Edits to a nanobody against a Rhizobacter DUF1488 protein

The target was a DUF1488 domain-containing protein from Rhizobacter sp. Root1221, possibly just one domain of it. The site spanned several strands and their neighbouring loops and helices, mixing aromatic rings and prolines with charged side chains.

Target sequence: MRQLRRHPSPQPGRSARLFTRSLAMTTPFPAFFHPDSKAVRFSVLIDDQPVGASITQSTLHYRFRPTSVNEDPLETYTANAKQIEDAVRRRVAEGSLEPVMVREFDLRQGV

Starting binder, a 113-residue nanobody: DVQLVESGGGLVQPGGSLRLSCAASESIENIFAMAWYRQGPGEQRELVAVIPWSEIKVYADSVKGRFTISRDNAKNMVYLLMSNLRPEDTAVYYCNRFRRGPWGQGTQVTVSS

Residues are numbered sequentially along each chain, without an antibody numbering scheme. All structures and binding outcomes here were computational estimates, and none was measured.

The nanobody met the target with all three of its variable loops, CDR1, CDR2 and CDR3, while its framework lay against the target's Phe19, Arg21 and Met25. Each mutant was made from the best design so far, called the current lead, and compared with it.

The first mutant combined F32M in CDR1 with S54A in CDR2. The binder's Phe32 had nestled among the target's Phe29, Ser43, Pro50, Gly52 and Glu98, while its Ser54 touched the target's own Phe32. Predicted binding was weaker, and the complex could not be modelled reliably. Losing a flat ring or a hydroxyl might have been responsible, but the pairing left the cause open.

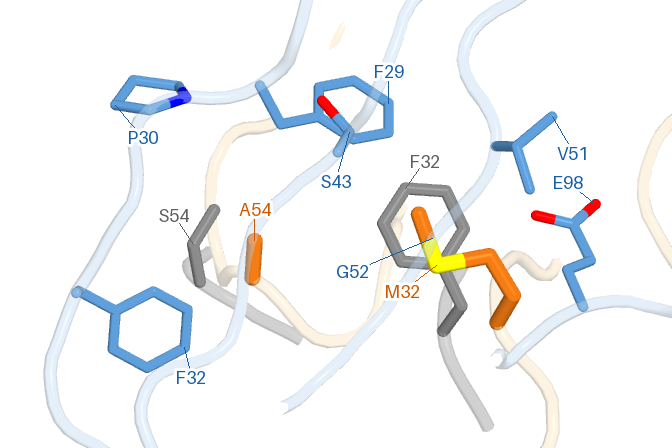
F32M and S54A near the target's Phe29, Phe32 and Gly52, with old side chains gray, new ones orange and target residues blue. In every panel, a dashed line is a polar contact in that particular model; the text counts only contacts that most of the models share.

Next, S54G alone removed the small CDR2 side chain that rested against the target's Phe32. This was predicted to impair binding, and no dependable placement emerged. Glycine offers less contact surface and frees the backbone, so it may have loosened this part of the loop.

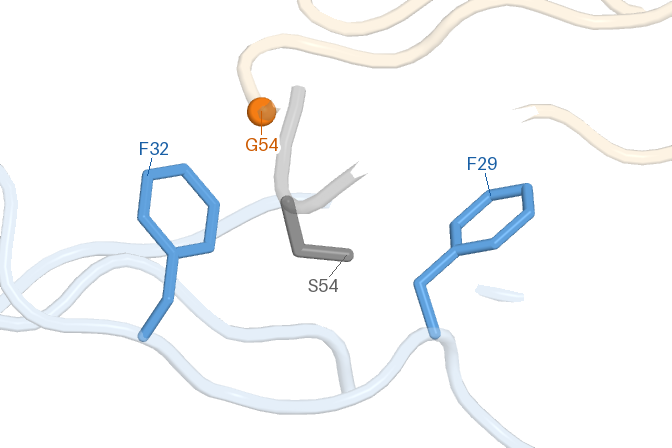
S54G beside the target's Phe29 and Phe32.

F32H put a smaller, more polar ring in the CDR1 position enclosed by the target's Phe29, Ser43, Pro50, Gly52 and Glu98. Predicted binding was about the same, and the starting design remained the current lead. In a shifted pose, histidine kept the contacts with Phe29, Pro50 and Gly52, while the binder's Val58 left the target's Met25. A flat ring of similar size seemed sufficient here.

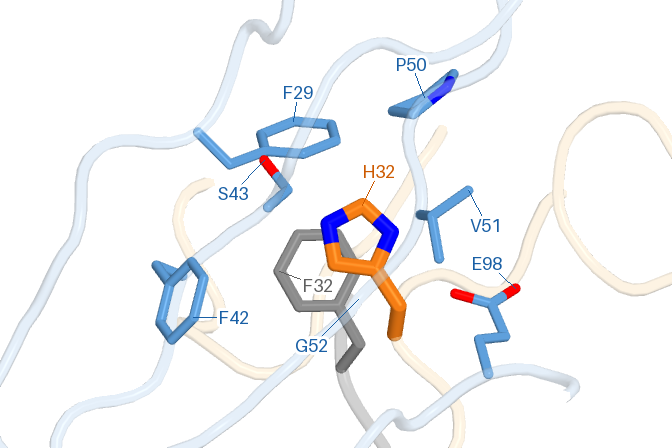
F32H among the target's Phe29, Ser43, Pro50, Gly52 and Glu98.

In CDR3, F98M replaced a ring lying against the target's Pro50 with a flexible chain. The mutant had weaker predicted binding and an uncertain position on the target. Aromatic faces stack well on proline, so being hydrophobic may not have been enough.

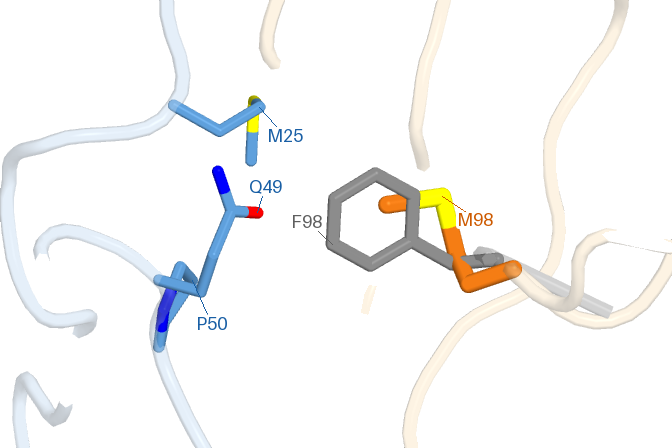
F98M, overlaid on the earlier pose, near the target's Met25, Gln49 and Pro50.

The binder's neighbouring Arg99 touched the target's Gln49 and Pro50, hydrogen-bonded to the Pro50 backbone and formed a salt bridge with the target's Glu98. Changing it to leucine, R99L, was predicted to impair binding. No trustworthy pose resulted, but leucine can supply neither polar interaction, which probably explained the loss.

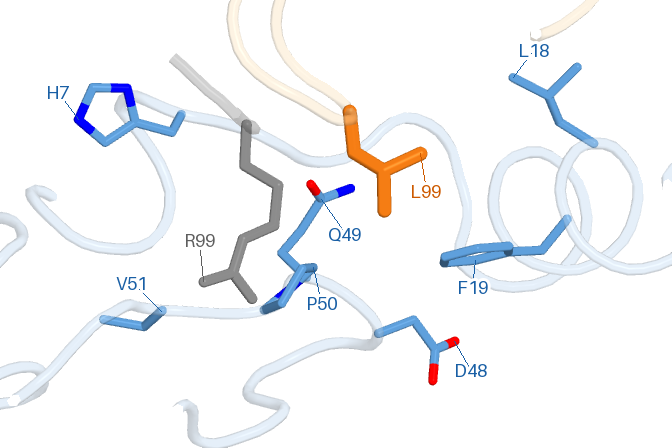
R99L near the target's Gln49, Pro50 and Val51.

F98D placed a short acid where the CDR3 phenylalanine had covered the target's Pro50. Predicted binding was weaker, with no well-defined complex. Aspartate offers little nonpolar surface and is costly to shield from water. Taken with the methionine result, this suggested a need for the ring.

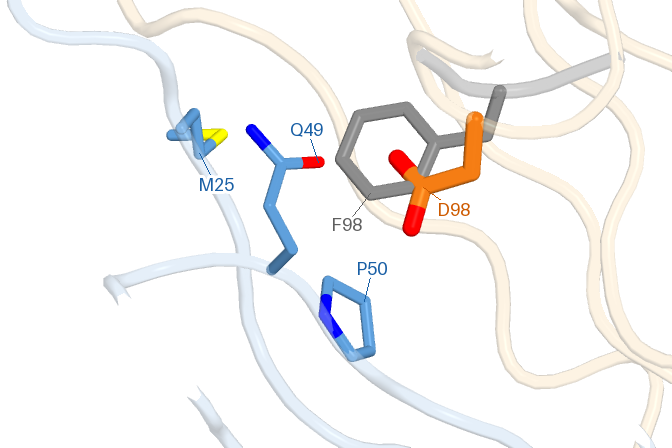
F98D near the target's Met25, Gln49 and Pro50.

R99E reversed the charge of the CDR3 residue that bonded to the target's Glu98 and Pro50 backbone. The reversal was predicted to impair binding, and the nanobody could not be placed with confidence. Glutamate would be expected to repel Glu98 and cannot donate a hydrogen bond to a backbone carbonyl.

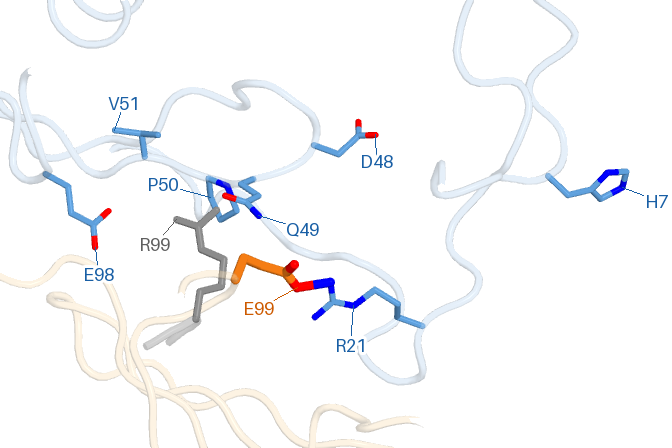
R99E near the target's Gln49, Pro50 and Glu98.

One step further along CDR3, R100Y exchanged an arginine that only grazed the target's Leu97 and Glu98. Predicted binding was much stronger, and this mutant became the current lead. Tyrosine made equally faint contact, but the pose moved. The binder's Glu29 gained hydrogen bonds to the target's His34 and, through backbone, Arg41. The binder's Phe32 reached the target's Val51, while its Val58 lost the target's Met25. The benefit therefore seemed indirect, perhaps a better seating of CDR1, and the tyrosine's own contacts did not explain it.

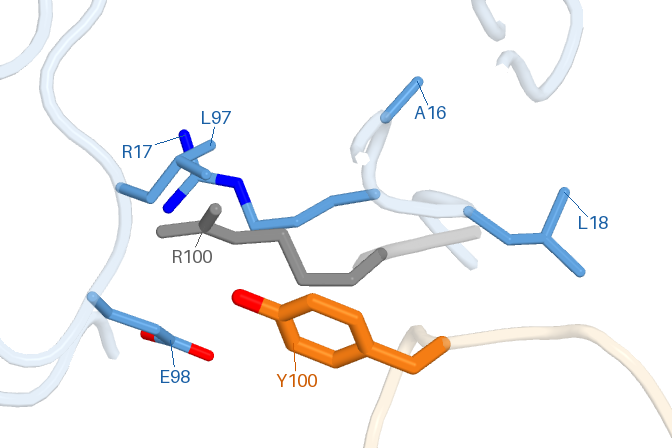
R100Y near the target's Leu18, Leu97 and Glu98.

N30W introduced a large ring system into CDR1, where asparagine had hydrogen-bonded to the target's Arg41. Predicted binding was far weaker, and the model gave no reliable arrangement. Tryptophan lacks the amide oxygen that can accept a bond from arginine, and its bulk may also have crowded the site.

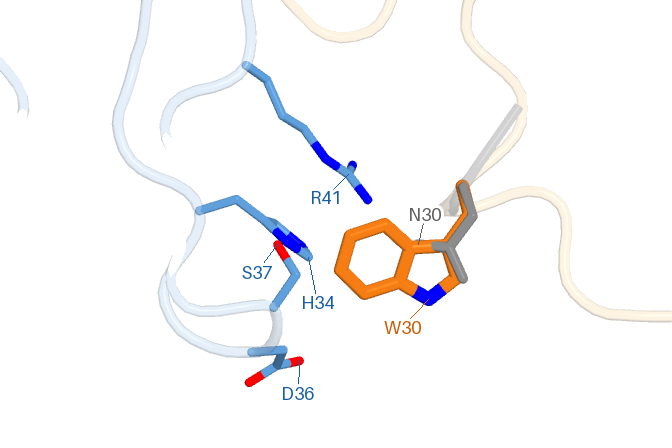
N30W, overlaid on the earlier pose, near the target's His34, Asp36 and Arg41.

Y100F removed the hydroxyl from the CDR3 tyrosine that brushed the target's Leu97 and Glu98. Predicted binding was essentially unchanged, so tyrosine stayed. Phenylalanine skimmed only Glu98, and a shift brought the binder's Leu47 against the target's Leu23. The hydroxyl appeared dispensable.

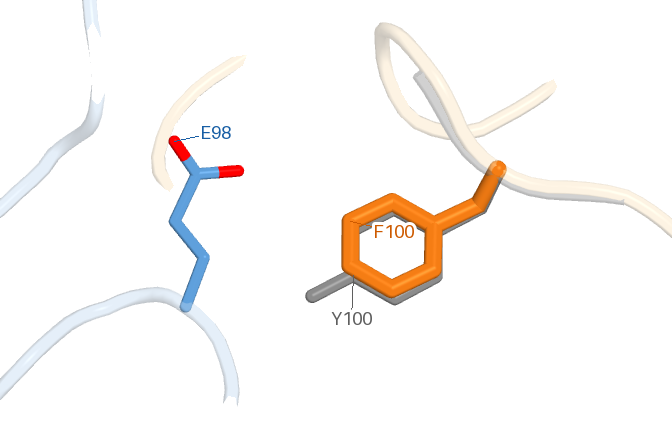
Y100F beside the target's Glu98, with the earlier binder overlaid on the new pose.

Another mutant paired W53L with Y100I. In CDR2, Trp53 had spread across the target's Phe32, Arg41, Ala53 and Pro99, whereas the binder's Tyr100 had only fringe contact with the target's Leu97 and Glu98. Together the edits were predicted to impair binding severely, leaving the pose unresolved. Leucine could hardly cover the same surface as tryptophan, but position 100 lost its ring too, so neither edit could be singled out.

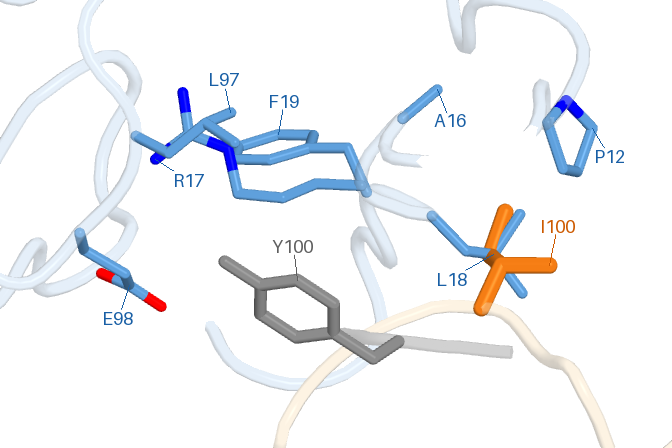
Y100I, overlaid on the earlier pose, near the target's Leu18, Leu97 and Glu98.

F32Y added a hydroxyl to the CDR1 ring surrounded by the target's Phe29, Ser43, Pro50, Val51, Gly52 and Glu98. This made predicted binding much weaker, and no credible placement was found. Since histidine had been tolerated earlier, polarity alone was an unlikely cause. More probably, the pocket had no room for a longer side chain.

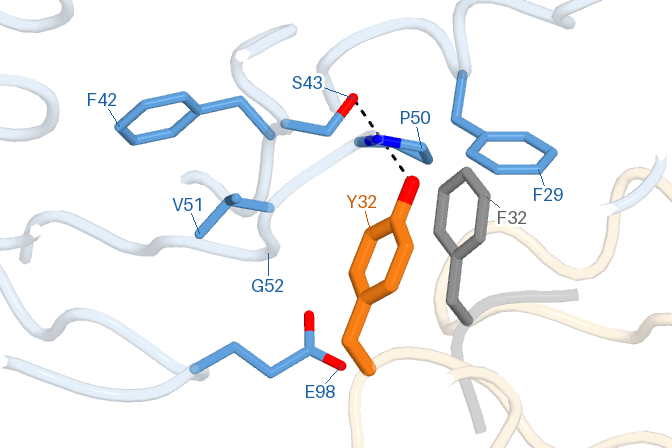
F32Y among the target's Phe29, Ser43, Pro50, Val51 and Gly52.

In CDR2, I56S shrank a branched hydrophobic residue that leaned on the target's Phe29 and Pro30. The edit was predicted to improve binding and joined R100Y in the current lead. Serine still touched both residues, and the binder's framework Leu47 gained contact with the target's Leu23. A smaller side chain may have let this face of the nanobody settle more comfortably.

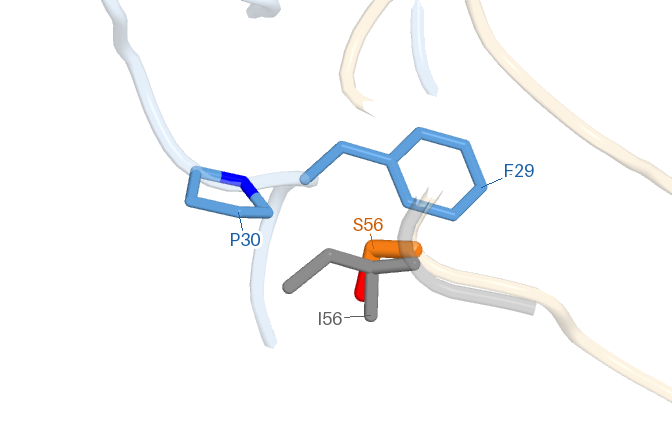
I56S beside the target's Phe29 and Pro30.

R97N shortened and neutralised a CDR3 arginine that had only a glancing contact with the target's Glu98. Predicted binding fell sharply, with no settled pose. So small a contact did not explain the loss. The arginine may have shaped the loop or provided longer-range attraction to that glutamate.

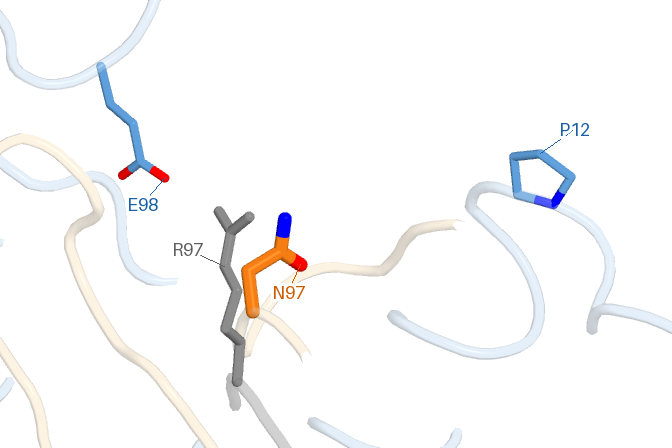
R97N near the target's Pro12 and Glu98.

F32Y was then combined with S56T. The binder's Phe32 occupied the pocket around the target's Pro50, Val51 and Gly52, and its Ser56 met the target's Phe29 and Pro30. Predicted binding was far weaker, and the docking was unreliable. Because F32Y alone had caused a similarly large drop, it could have accounted for this one, leaving threonine's effect unknown.

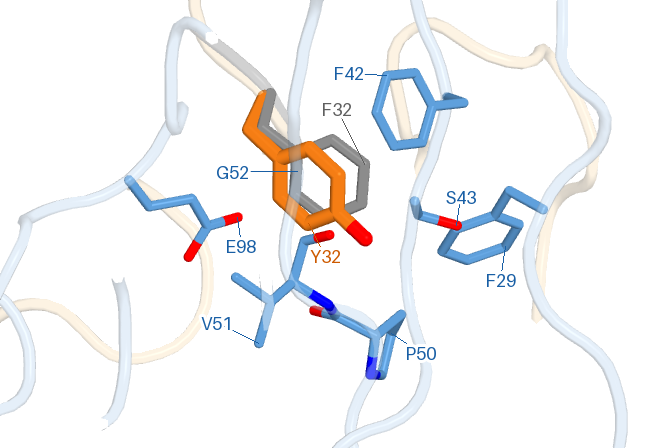
F32Y, overlaid on the earlier pose, among the target's Phe29, Pro50, Val51 and Gly52.

P52A in CDR2 came together with R99K in CDR3. The binder's Pro52 had touched the target's Phe29, and its Arg99 had bonded to the target's Pro50 backbone and Glu98. The pair gave stronger predicted binding, and both edits entered the current lead. Alanine kept the Phe29 contact, and lysine preserved the hydrogen bond and salt bridge that leucine and glutamate could not offer. As the pose adjusted, the binder's Trp53 also reached the target's Gly52. Replacing proline may have relaxed CDR2, though the gain could not be assigned to either edit.

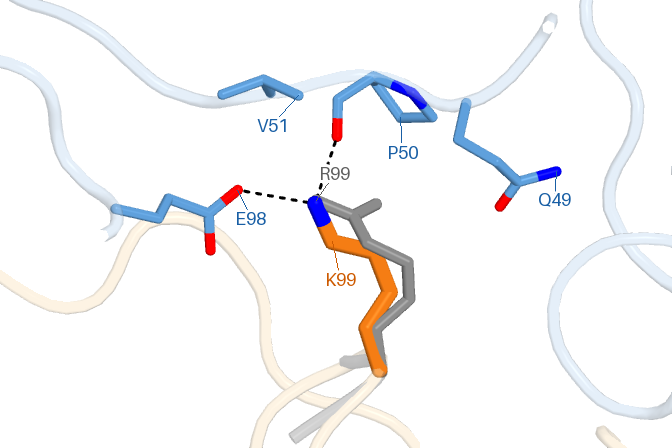
R99K near the target's Gln49, Pro50 and Glu98, with the earlier binder overlaid on the new pose.

E29D shortened a CDR1 acid that lay against and hydrogen-bonded to the target's His34, sat near the like-charged Asp36, and made a backbone hydrogen bond with Arg41. Predicted binding hardly changed, and glutamate was retained. In a shifted pose, aspartate gave up His34 and no longer sat close to Asp36, kept the backbone bond and formed a salt bridge with Arg41. These gains and losses apparently balanced.

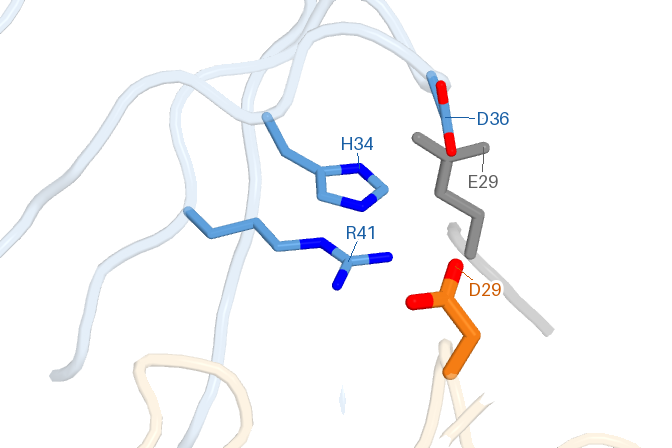
E29D near the target's His34, Asp36 and Arg41.

The best design overall carried P52A, I56S, R99K and R100Y. Its interface was modelled with confidence, and its predicted binding was much stronger than that of the starting nanobody.

Final sequence: DVQLVESGGGLVQPGGSLRLSCAASESIENIFAMAWYRQGPGEQRELVAVIAWSESKVYADSVKGRFTISRDNAKNMVYLLMSNLRPEDTAVYYCNRFKYGPWGQGTQVTVSS

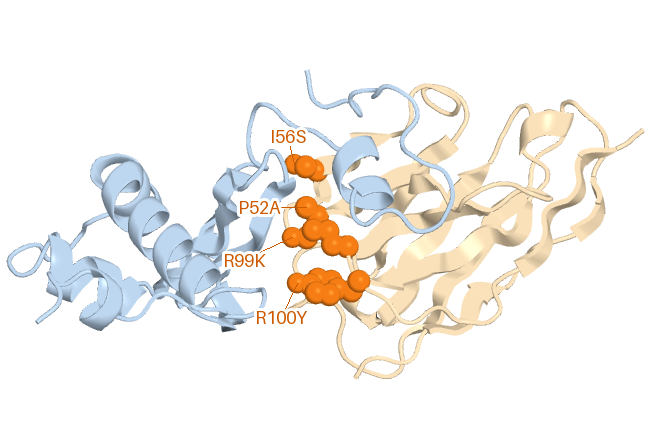
The final complex, with the target pale blue, the binder pale orange and side chains that differ from the start as orange spheres.

For this target, the predictions favored a binder with well-fitted rings at the centre of the interface. Binder position 32 suited phenylalanine, or histidine in the starting design, against the target's Phe29, Pro50 and Gly52. Position 98 preferred phenylalanine on the target's Pro50. The binder's Trp53 covered the patch around the target's Phe32, Arg41 and Pro99, although it was never changed on its own.

Around those rings, the predictions favored specific polar partners: lysine or arginine at binder position 99 for the target's Glu98 and Pro50 backbone, and asparagine at position 30 for the target's Arg41. Either acid served at position 29. Small residues suited the rest of the CDR2 contact surface, with serine at 54 and 56, and alanine at 52 when accompanied by Lys99. Arginine at 97 and tyrosine or phenylalanine at 100 were favored despite their slight contact with the target.

The binder edits to avoid, by these predictions, were tyrosine at 32, tryptophan at 30, glycine at 54, asparagine at 97, and loss of either the ring at 98 or the positive charge at 99.